Scientist: The target is cytochrome c6 from Chlorolobion braunii, and the site spans helix and loop residues. The binder is a nanobody, and both chains are numbered sequentially, without an antibody scheme.

Target sequence: EADLALGKAVFDGNCAACHAGGGNNVIPDHTLQKAAIEQFLDGGFNIEAIVYQIENGKGAMPAWDGRLDEDEIAGVAAYVYDQAAGNKW

Starting nanobody: EVQLVESGGGVVQPGGSLRLSCAASGFSFDIPVMYWYRQAAGIERELIASIADNGGKYYVDSVKGRFTISRDNSENTMYLQMNSLRAEDTGLYYCAALVHLYSTGQMGFYWGQGTLVTVSS

What holds them together?

Colleague: Every structure and outcome here is a computed prediction, not a lab measurement. The binder's Y35, Y37 and M107 hydrogen-bond to the target backbone at A60, V26 and G13, respectively. Its D30 and D53 form salt bridges with target R67.

Scientist: Each variant builds on the best design so far, the baseline. In CDR3, F109 rests against target A17, C18 and V26. How does F109M stack up?

Colleague: Far behind in predicted binding, with no reliable pose. This interface may depend on the ring's broad, rigid surface.

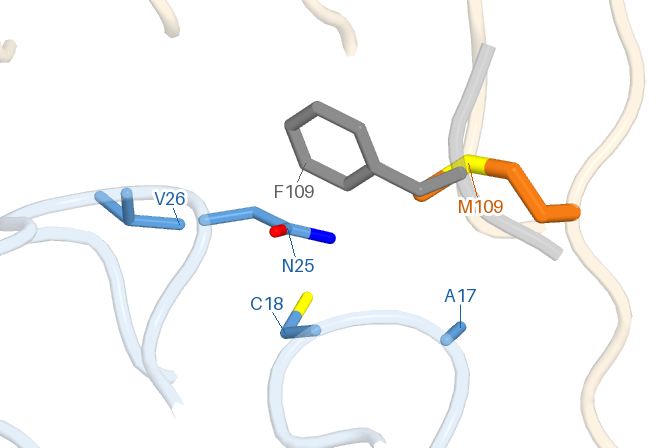
F109M near target A17, C18, N25 and V26, with the old side chain gray, the new one orange and the target blue. Here and below, any dashes link polar atoms that lie close in one sampled model; the discussion ignores those that don't recur across predictions.

Scientist: Now combine F109M with S50Y, A52L and Y58S in CDR2. S50 grazes target G59 and A60, A52 has no stable contact, and Y58 lies against target G59. Is that an improvement?

Colleague: No, a predicted step backward. Y50 covers target G59 and A60, but L52 and M109 only skim the target, and S58 loses contact. Removing two aromatic rings may outweigh adding one.

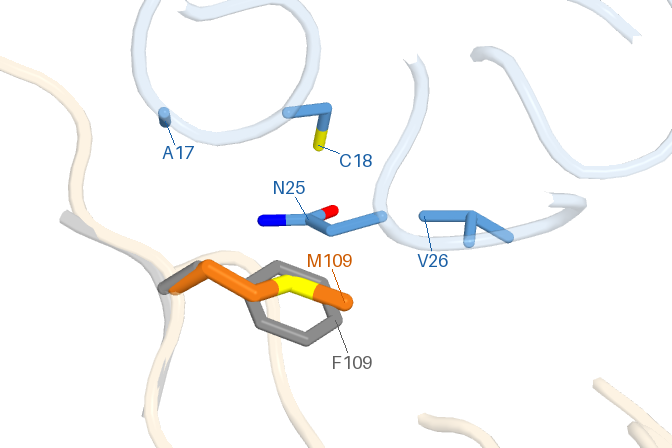
F109M, one of this variant's substitutions, near target A17, C18, N25 and V26.

Scientist: In CDR1, P32 touches target R67. If I introduce P32I with S50Y, A52L and F109M, does binding go down?

Colleague: No, it is predicted to hold steady. I32 reaches target P62 and R67, Y50 hydrogen-bonds to target A60, and M109 touches target A17. These contacts may offset losses that include binder D30's salt bridge. The baseline stays.

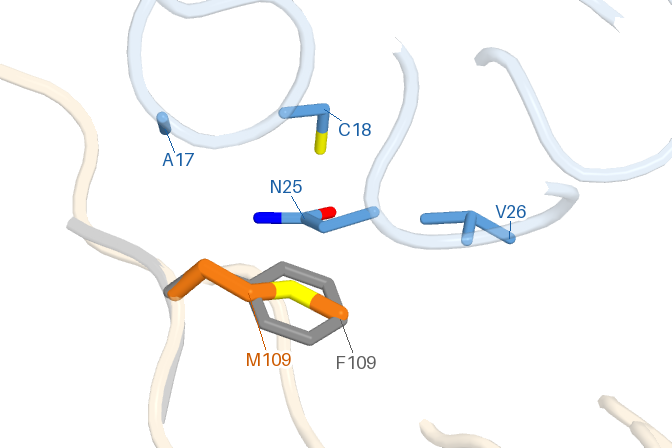
This variant's F109M beside target A17, C18, N25 and V26.

Scientist: Binder V33, L98 and Q106 touch target P62, W64 and G13, respectively, while G108 brushes target A17. How would V33I, L98M, Q106I and G108V change engagement?

Colleague: They sharply weaken predicted engagement, leaving no dependable pose. Crowding is possible, but no single substitution can be blamed.

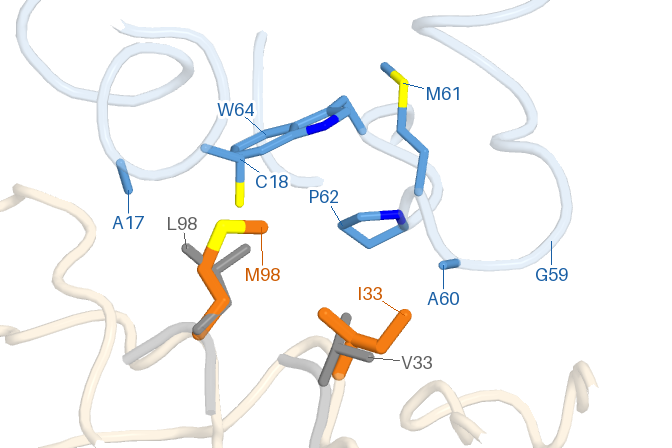
L98M and V33I amid target residues including A17, P62 and W64.

Scientist: Besides its backbone bond, M107 sits against target N14 and W64. Does M107V strengthen or weaken binding?

Colleague: It is predicted to weaken it. V107 keeps those contacts, though binder Y37 stops packing against target V26. The shorter, branched valine may fill the space less well.

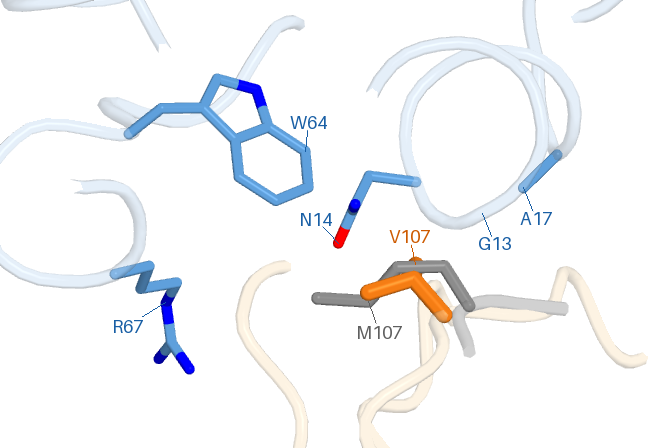
M107V near target G13, N14 and W64.

Scientist: How do P32W, L98W and Q106H compare, replacing residues that touch target R67, W64 and G13?

Colleague: The prediction puts them far behind, without a trustworthy pose. Two tryptophans may be too bulky here.

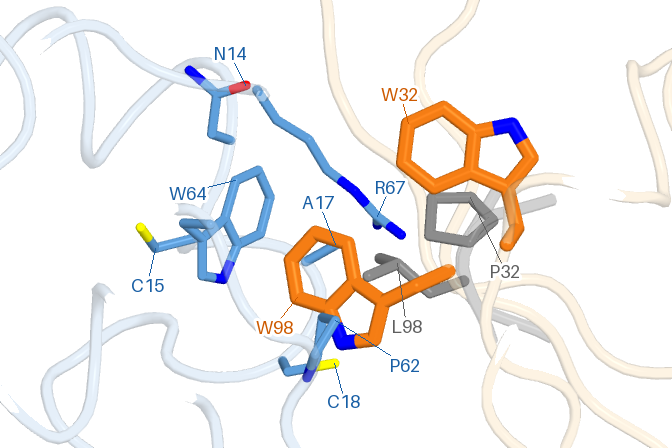
L98W and P32W near target P62, W64 and R67.

Scientist: Take P32I, S50Y and A52L again, adding Y102L at a CDR3 position with no stable contact. Is this predicted to be an improvement?

Colleague: Yes, a slight one, and it becomes the baseline. I32 spans target P62 and R67, and Y50 hydrogen-bonds to the backbone of target G59 and A60. Binder L98 moves from target W64 to P62, while binder D30 and Y58 lose their contacts. Tyrosine plausibly suits this loop because small residues leave its backbone accessible, though the credit belongs to the group.

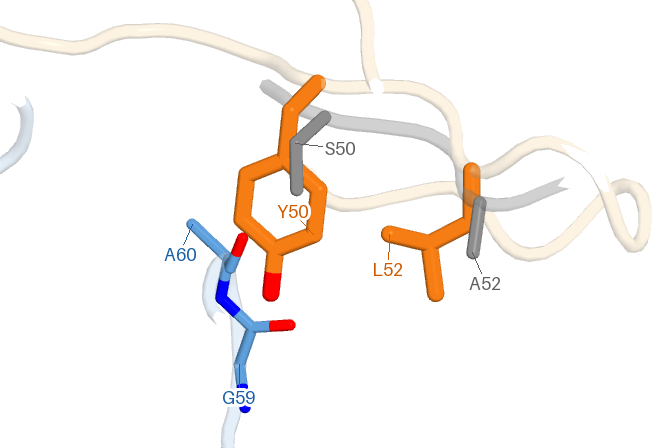
S50Y and A52L beside target G59 and A60.

Scientist: Binder G56 and Y58 lack stable contacts, and F109 now touches target A17, C18, N25 and V26. With G56E, Y58S and F109M, does binding drop?

Colleague: No, predicted binding rises, making this the baseline. E56 and S58 have no lasting contacts, M109 keeps only target A17, and Y50 loses its bond to target A60. The contacts don't explain the gain.

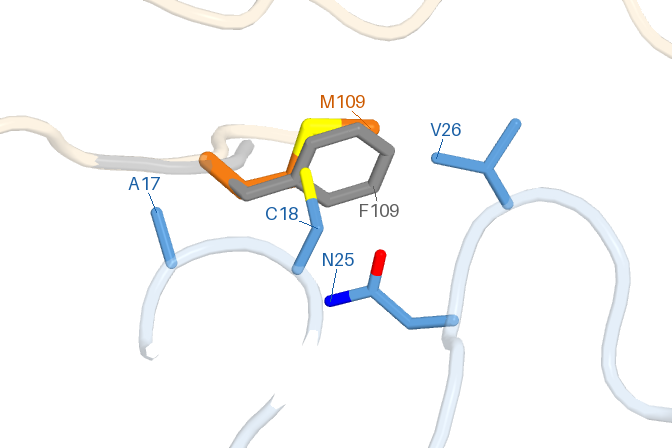
F109M with target A17, C18, N25 and V26.

Scientist: V33 leans on target P62. What would V33A do to engagement?

Colleague: It slightly strengthens modelled engagement and is carried forward. A33 has no stable contact, so perhaps the smaller side chain gives its neighbors room to settle.

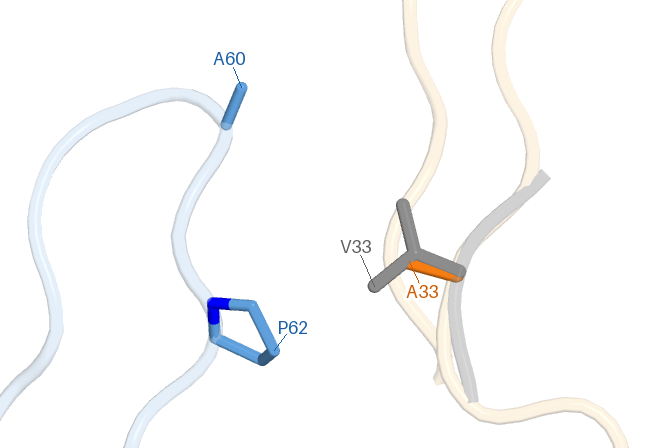
V33A near target A60 and P62.

Scientist: I32 contacts target P62 and R67. Does the reversion I32P strengthen or weaken binding?

Colleague: It is expected to weaken it. P32 keeps only target R67, and although binder D30's salt bridge returns, binder M109 and W111 lose target A17 and N25. Isoleucine probably bridges this patch better.

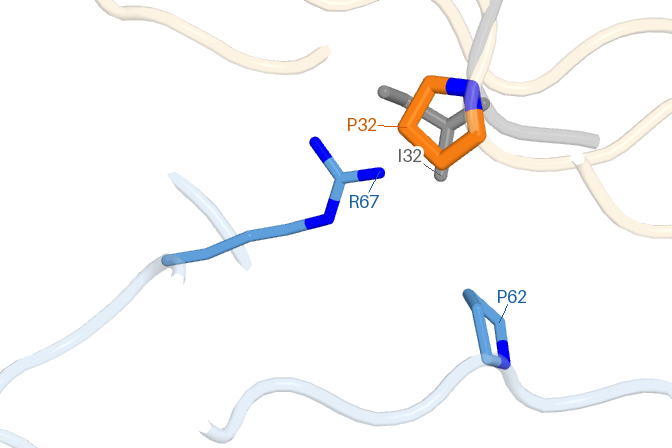
I32P beside target P62 and R67.

Scientist: M109 touches target A17. Where does M109V stand against the baseline?

Colleague: Behind it in predicted binding. V109 still meets target A17, but binder W111 loses target N25. Branching near the backbone may disturb the neighboring packing.

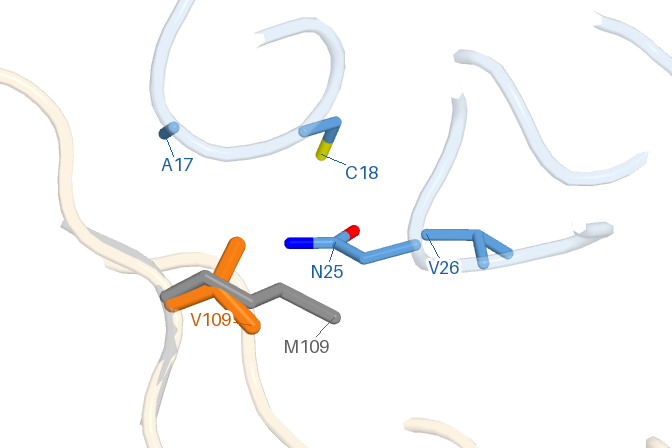
M109V near target A17, C18, N25 and V26.

Scientist: Is I32Q an improvement on the isoleucine lying across target P62 and R67?

Colleague: No, a large predicted step backward. Q32 hydrogen-bonds to target R67 but loses P62, and binder D53's salt bridge disappears. The amide may compete for the arginine while sacrificing nonpolar packing.

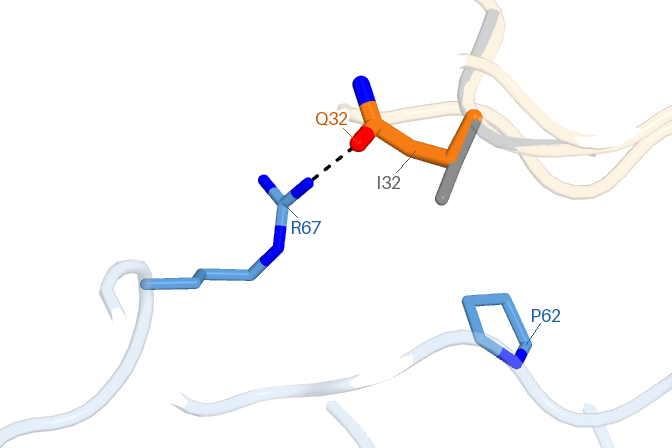
I32Q beside target P62 and R67.

Scientist: L52 only brushes target G59, A60 and P62. If I introduce L52A, does binding go down?

Colleague: Yes, predicted binding drops steeply. A52 has no stable contact, and binder I32, L98 and W111 lose target R67, P62 and N25, respectively. Leucine may brace the interface when the bulky Y50 is beside it.

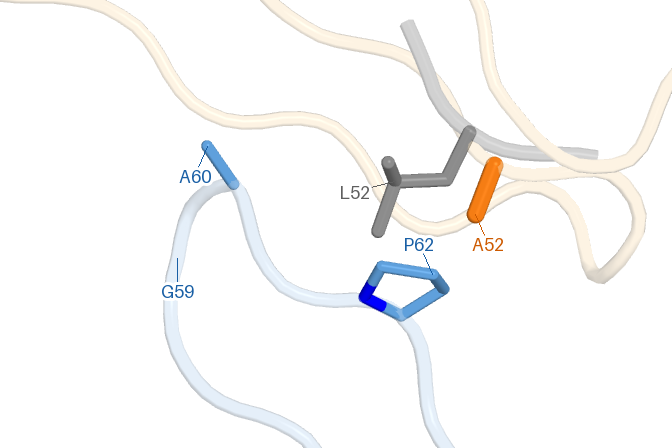
L52A near target G59, A60 and P62.

Scientist: How would M109F change engagement, given that methionine packs only against target A17?

Colleague: Predicted engagement is about unchanged, so M109 stays. F109 adds target C18, N25 and V26, but binder W111 loses N25, perhaps an even trade. The ring seems dispensable in this background.

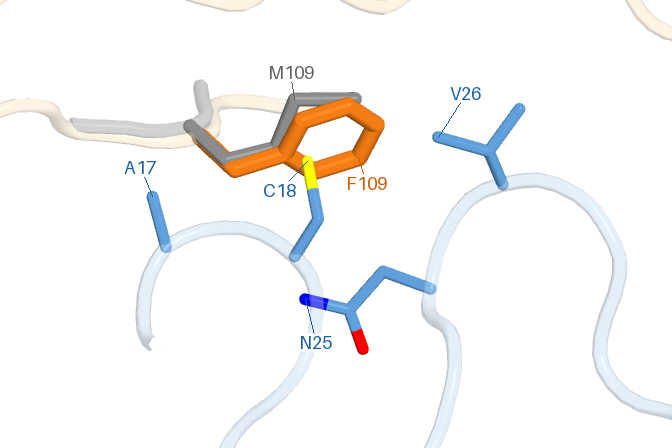
M109F beside target A17, C18, N25 and V26.

Scientist: Y50 covers target G59 and A60, L52 skims that loop, L102 has no stable contact, and Q106 touches target G13. Do Y50S, L52A, L102R and Q106R strengthen or weaken binding?

Colleague: Neither; predicted binding is similar, and the baseline stands. S50 keeps target A60, and R106 adds a hydrogen bond to target D12's backbone. That may compensate, or leucine at binder position 52 may matter less without the tyrosine.

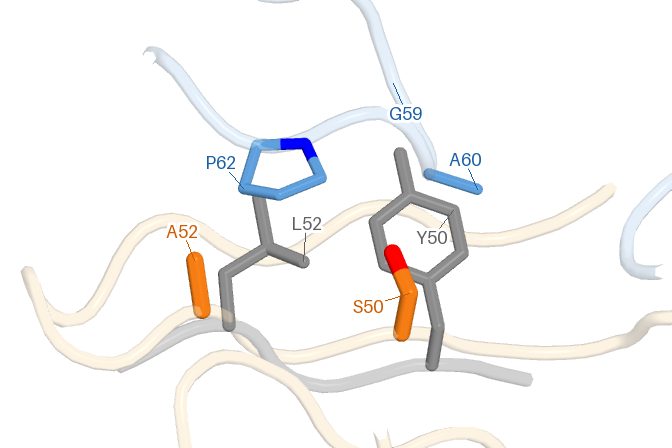
Y50S and L52A near target G59, A60 and P62.

Scientist: Y50N and L52S alter the same pair, and M107T replaces the residue meeting target G13, N14 and W64. How does that combination stack up?

Colleague: Far behind in the prediction, with no credible pose. Smaller polar side chains probably give up too much packing.

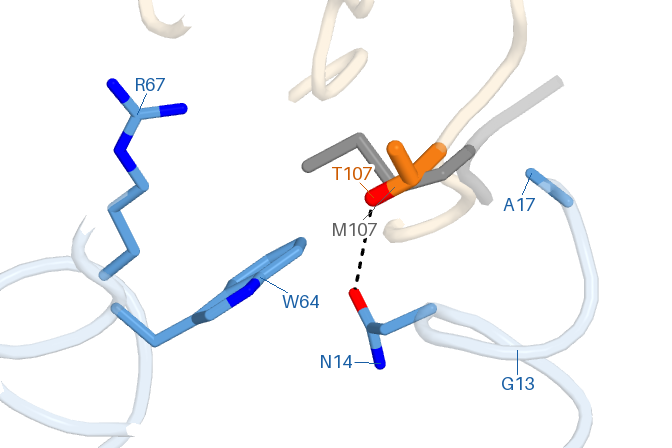
M107T near target G13, N14 and W64.

Scientist: I32 and L98 both touch target P62, and M107 rests on target N14 and W64. Is the I32D, L98W and M107A variant an improvement?

Colleague: No, a major predicted setback, and the pose is too uncertain to read. Added charge, added bulk or lost packing could each contribute.

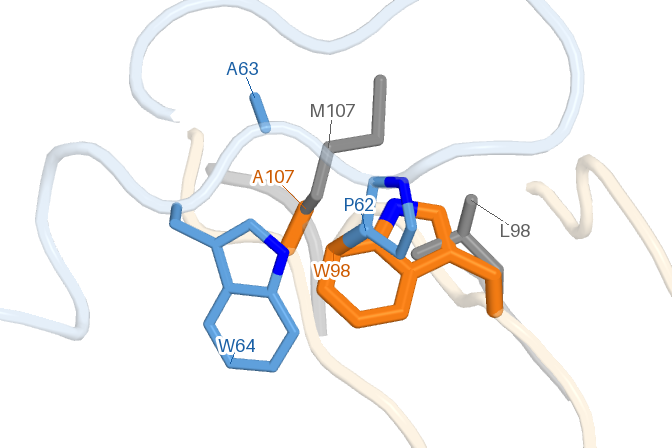
M107A and L98W near target P62, A63 and W64, with the old binder laid onto the new pose.

Scientist: With Y50S and L52A by the target's G59 loop, plus M109F by its A17, does binding fall?

Colleague: Yes, slightly, in the prediction. F109 spreads across target A17, C18, N25 and V26, but S50 lacks the bond to target G59 and A52 loses contact. The mild cost again suggests that L52 matters most alongside Y50.

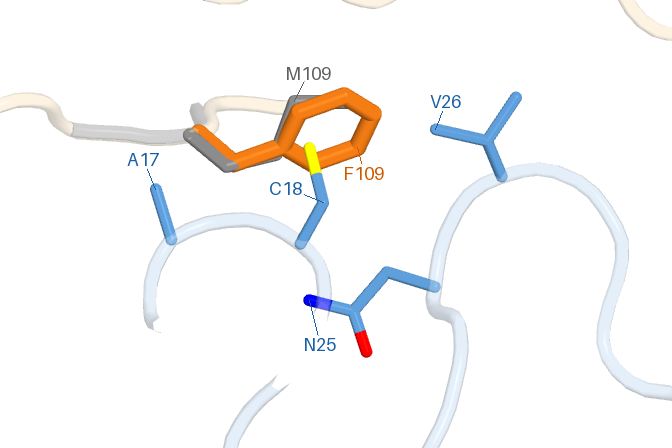
This variant's M109F near target A17, C18, N25 and V26.

Scientist: H100 in CDR3 makes no lasting target contact. Does H100Y strengthen or weaken binding?

Colleague: It is predicted to weaken it greatly, and no reliable pose emerges. Contacts don't explain this; histidine may support the loop's shape.

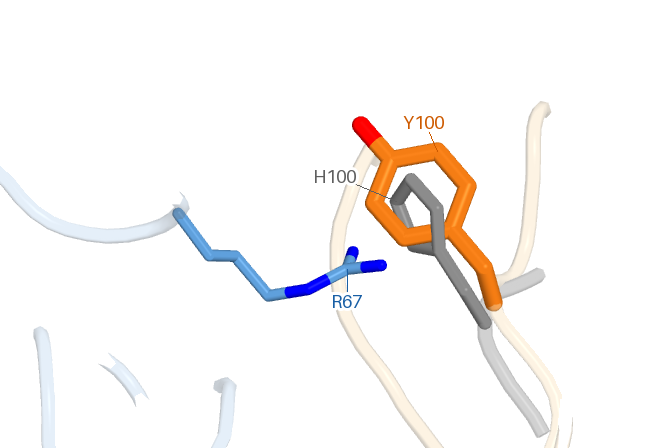
H100Y with target R67.

Scientist: Which design is best overall?

Colleague: The one carrying P32I, V33A, S50Y, A52L, G56E, Y58S, Y102L and F109M. Its predicted binding is far better than the start's, with a confidently modelled interface.

Final nanobody: EVQLVESGGGVVQPGGSLRLSCAASGFSFDIIAMYWYRQAAGIERELIAYILDNGEKSYVDSVKGRFTISRDNSENTMYLQMNSLRAEDTGLYYCAALVHLLSTGQMGMYWGQGTLVTVSS

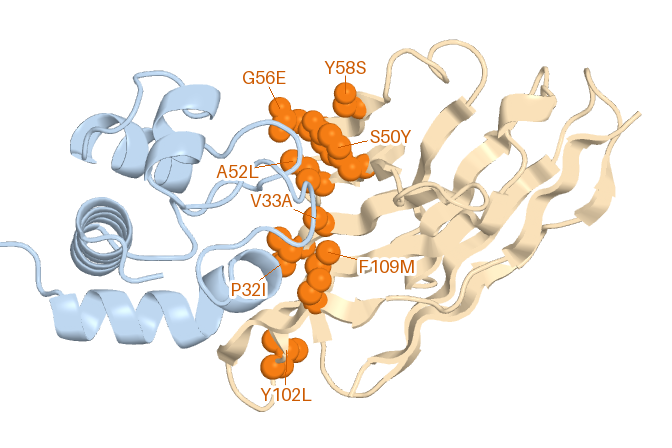
The final complex, with the target pale blue, the binder pale orange and side chains that differ from the start as orange spheres.

Scientist: What does this target want from a binder?

Colleague: The predictions favor hydrogen bonds to its loop backbone: binder Y35, Y37, R45 and Y50 reach target A60, V26, N25 and G59, respectively. They also favor nonpolar packing, with binder I32 and L98 on target P62, M107 on target N14 and W64, and L52 accompanying Y50. Binder D53 supplies the salt bridge to target R67. A small residue is slightly preferred at binder position 33, and position 109 accepts methionine or phenylalanine in the final background, although the starting design needs the ring.

They disfavor glutamine or proline at binder position 32, valine at 107 or 109, tyrosine at 100, and trimming L52 while keeping Y50. Every variant replacing L98 also fares poorly, though none changes it alone.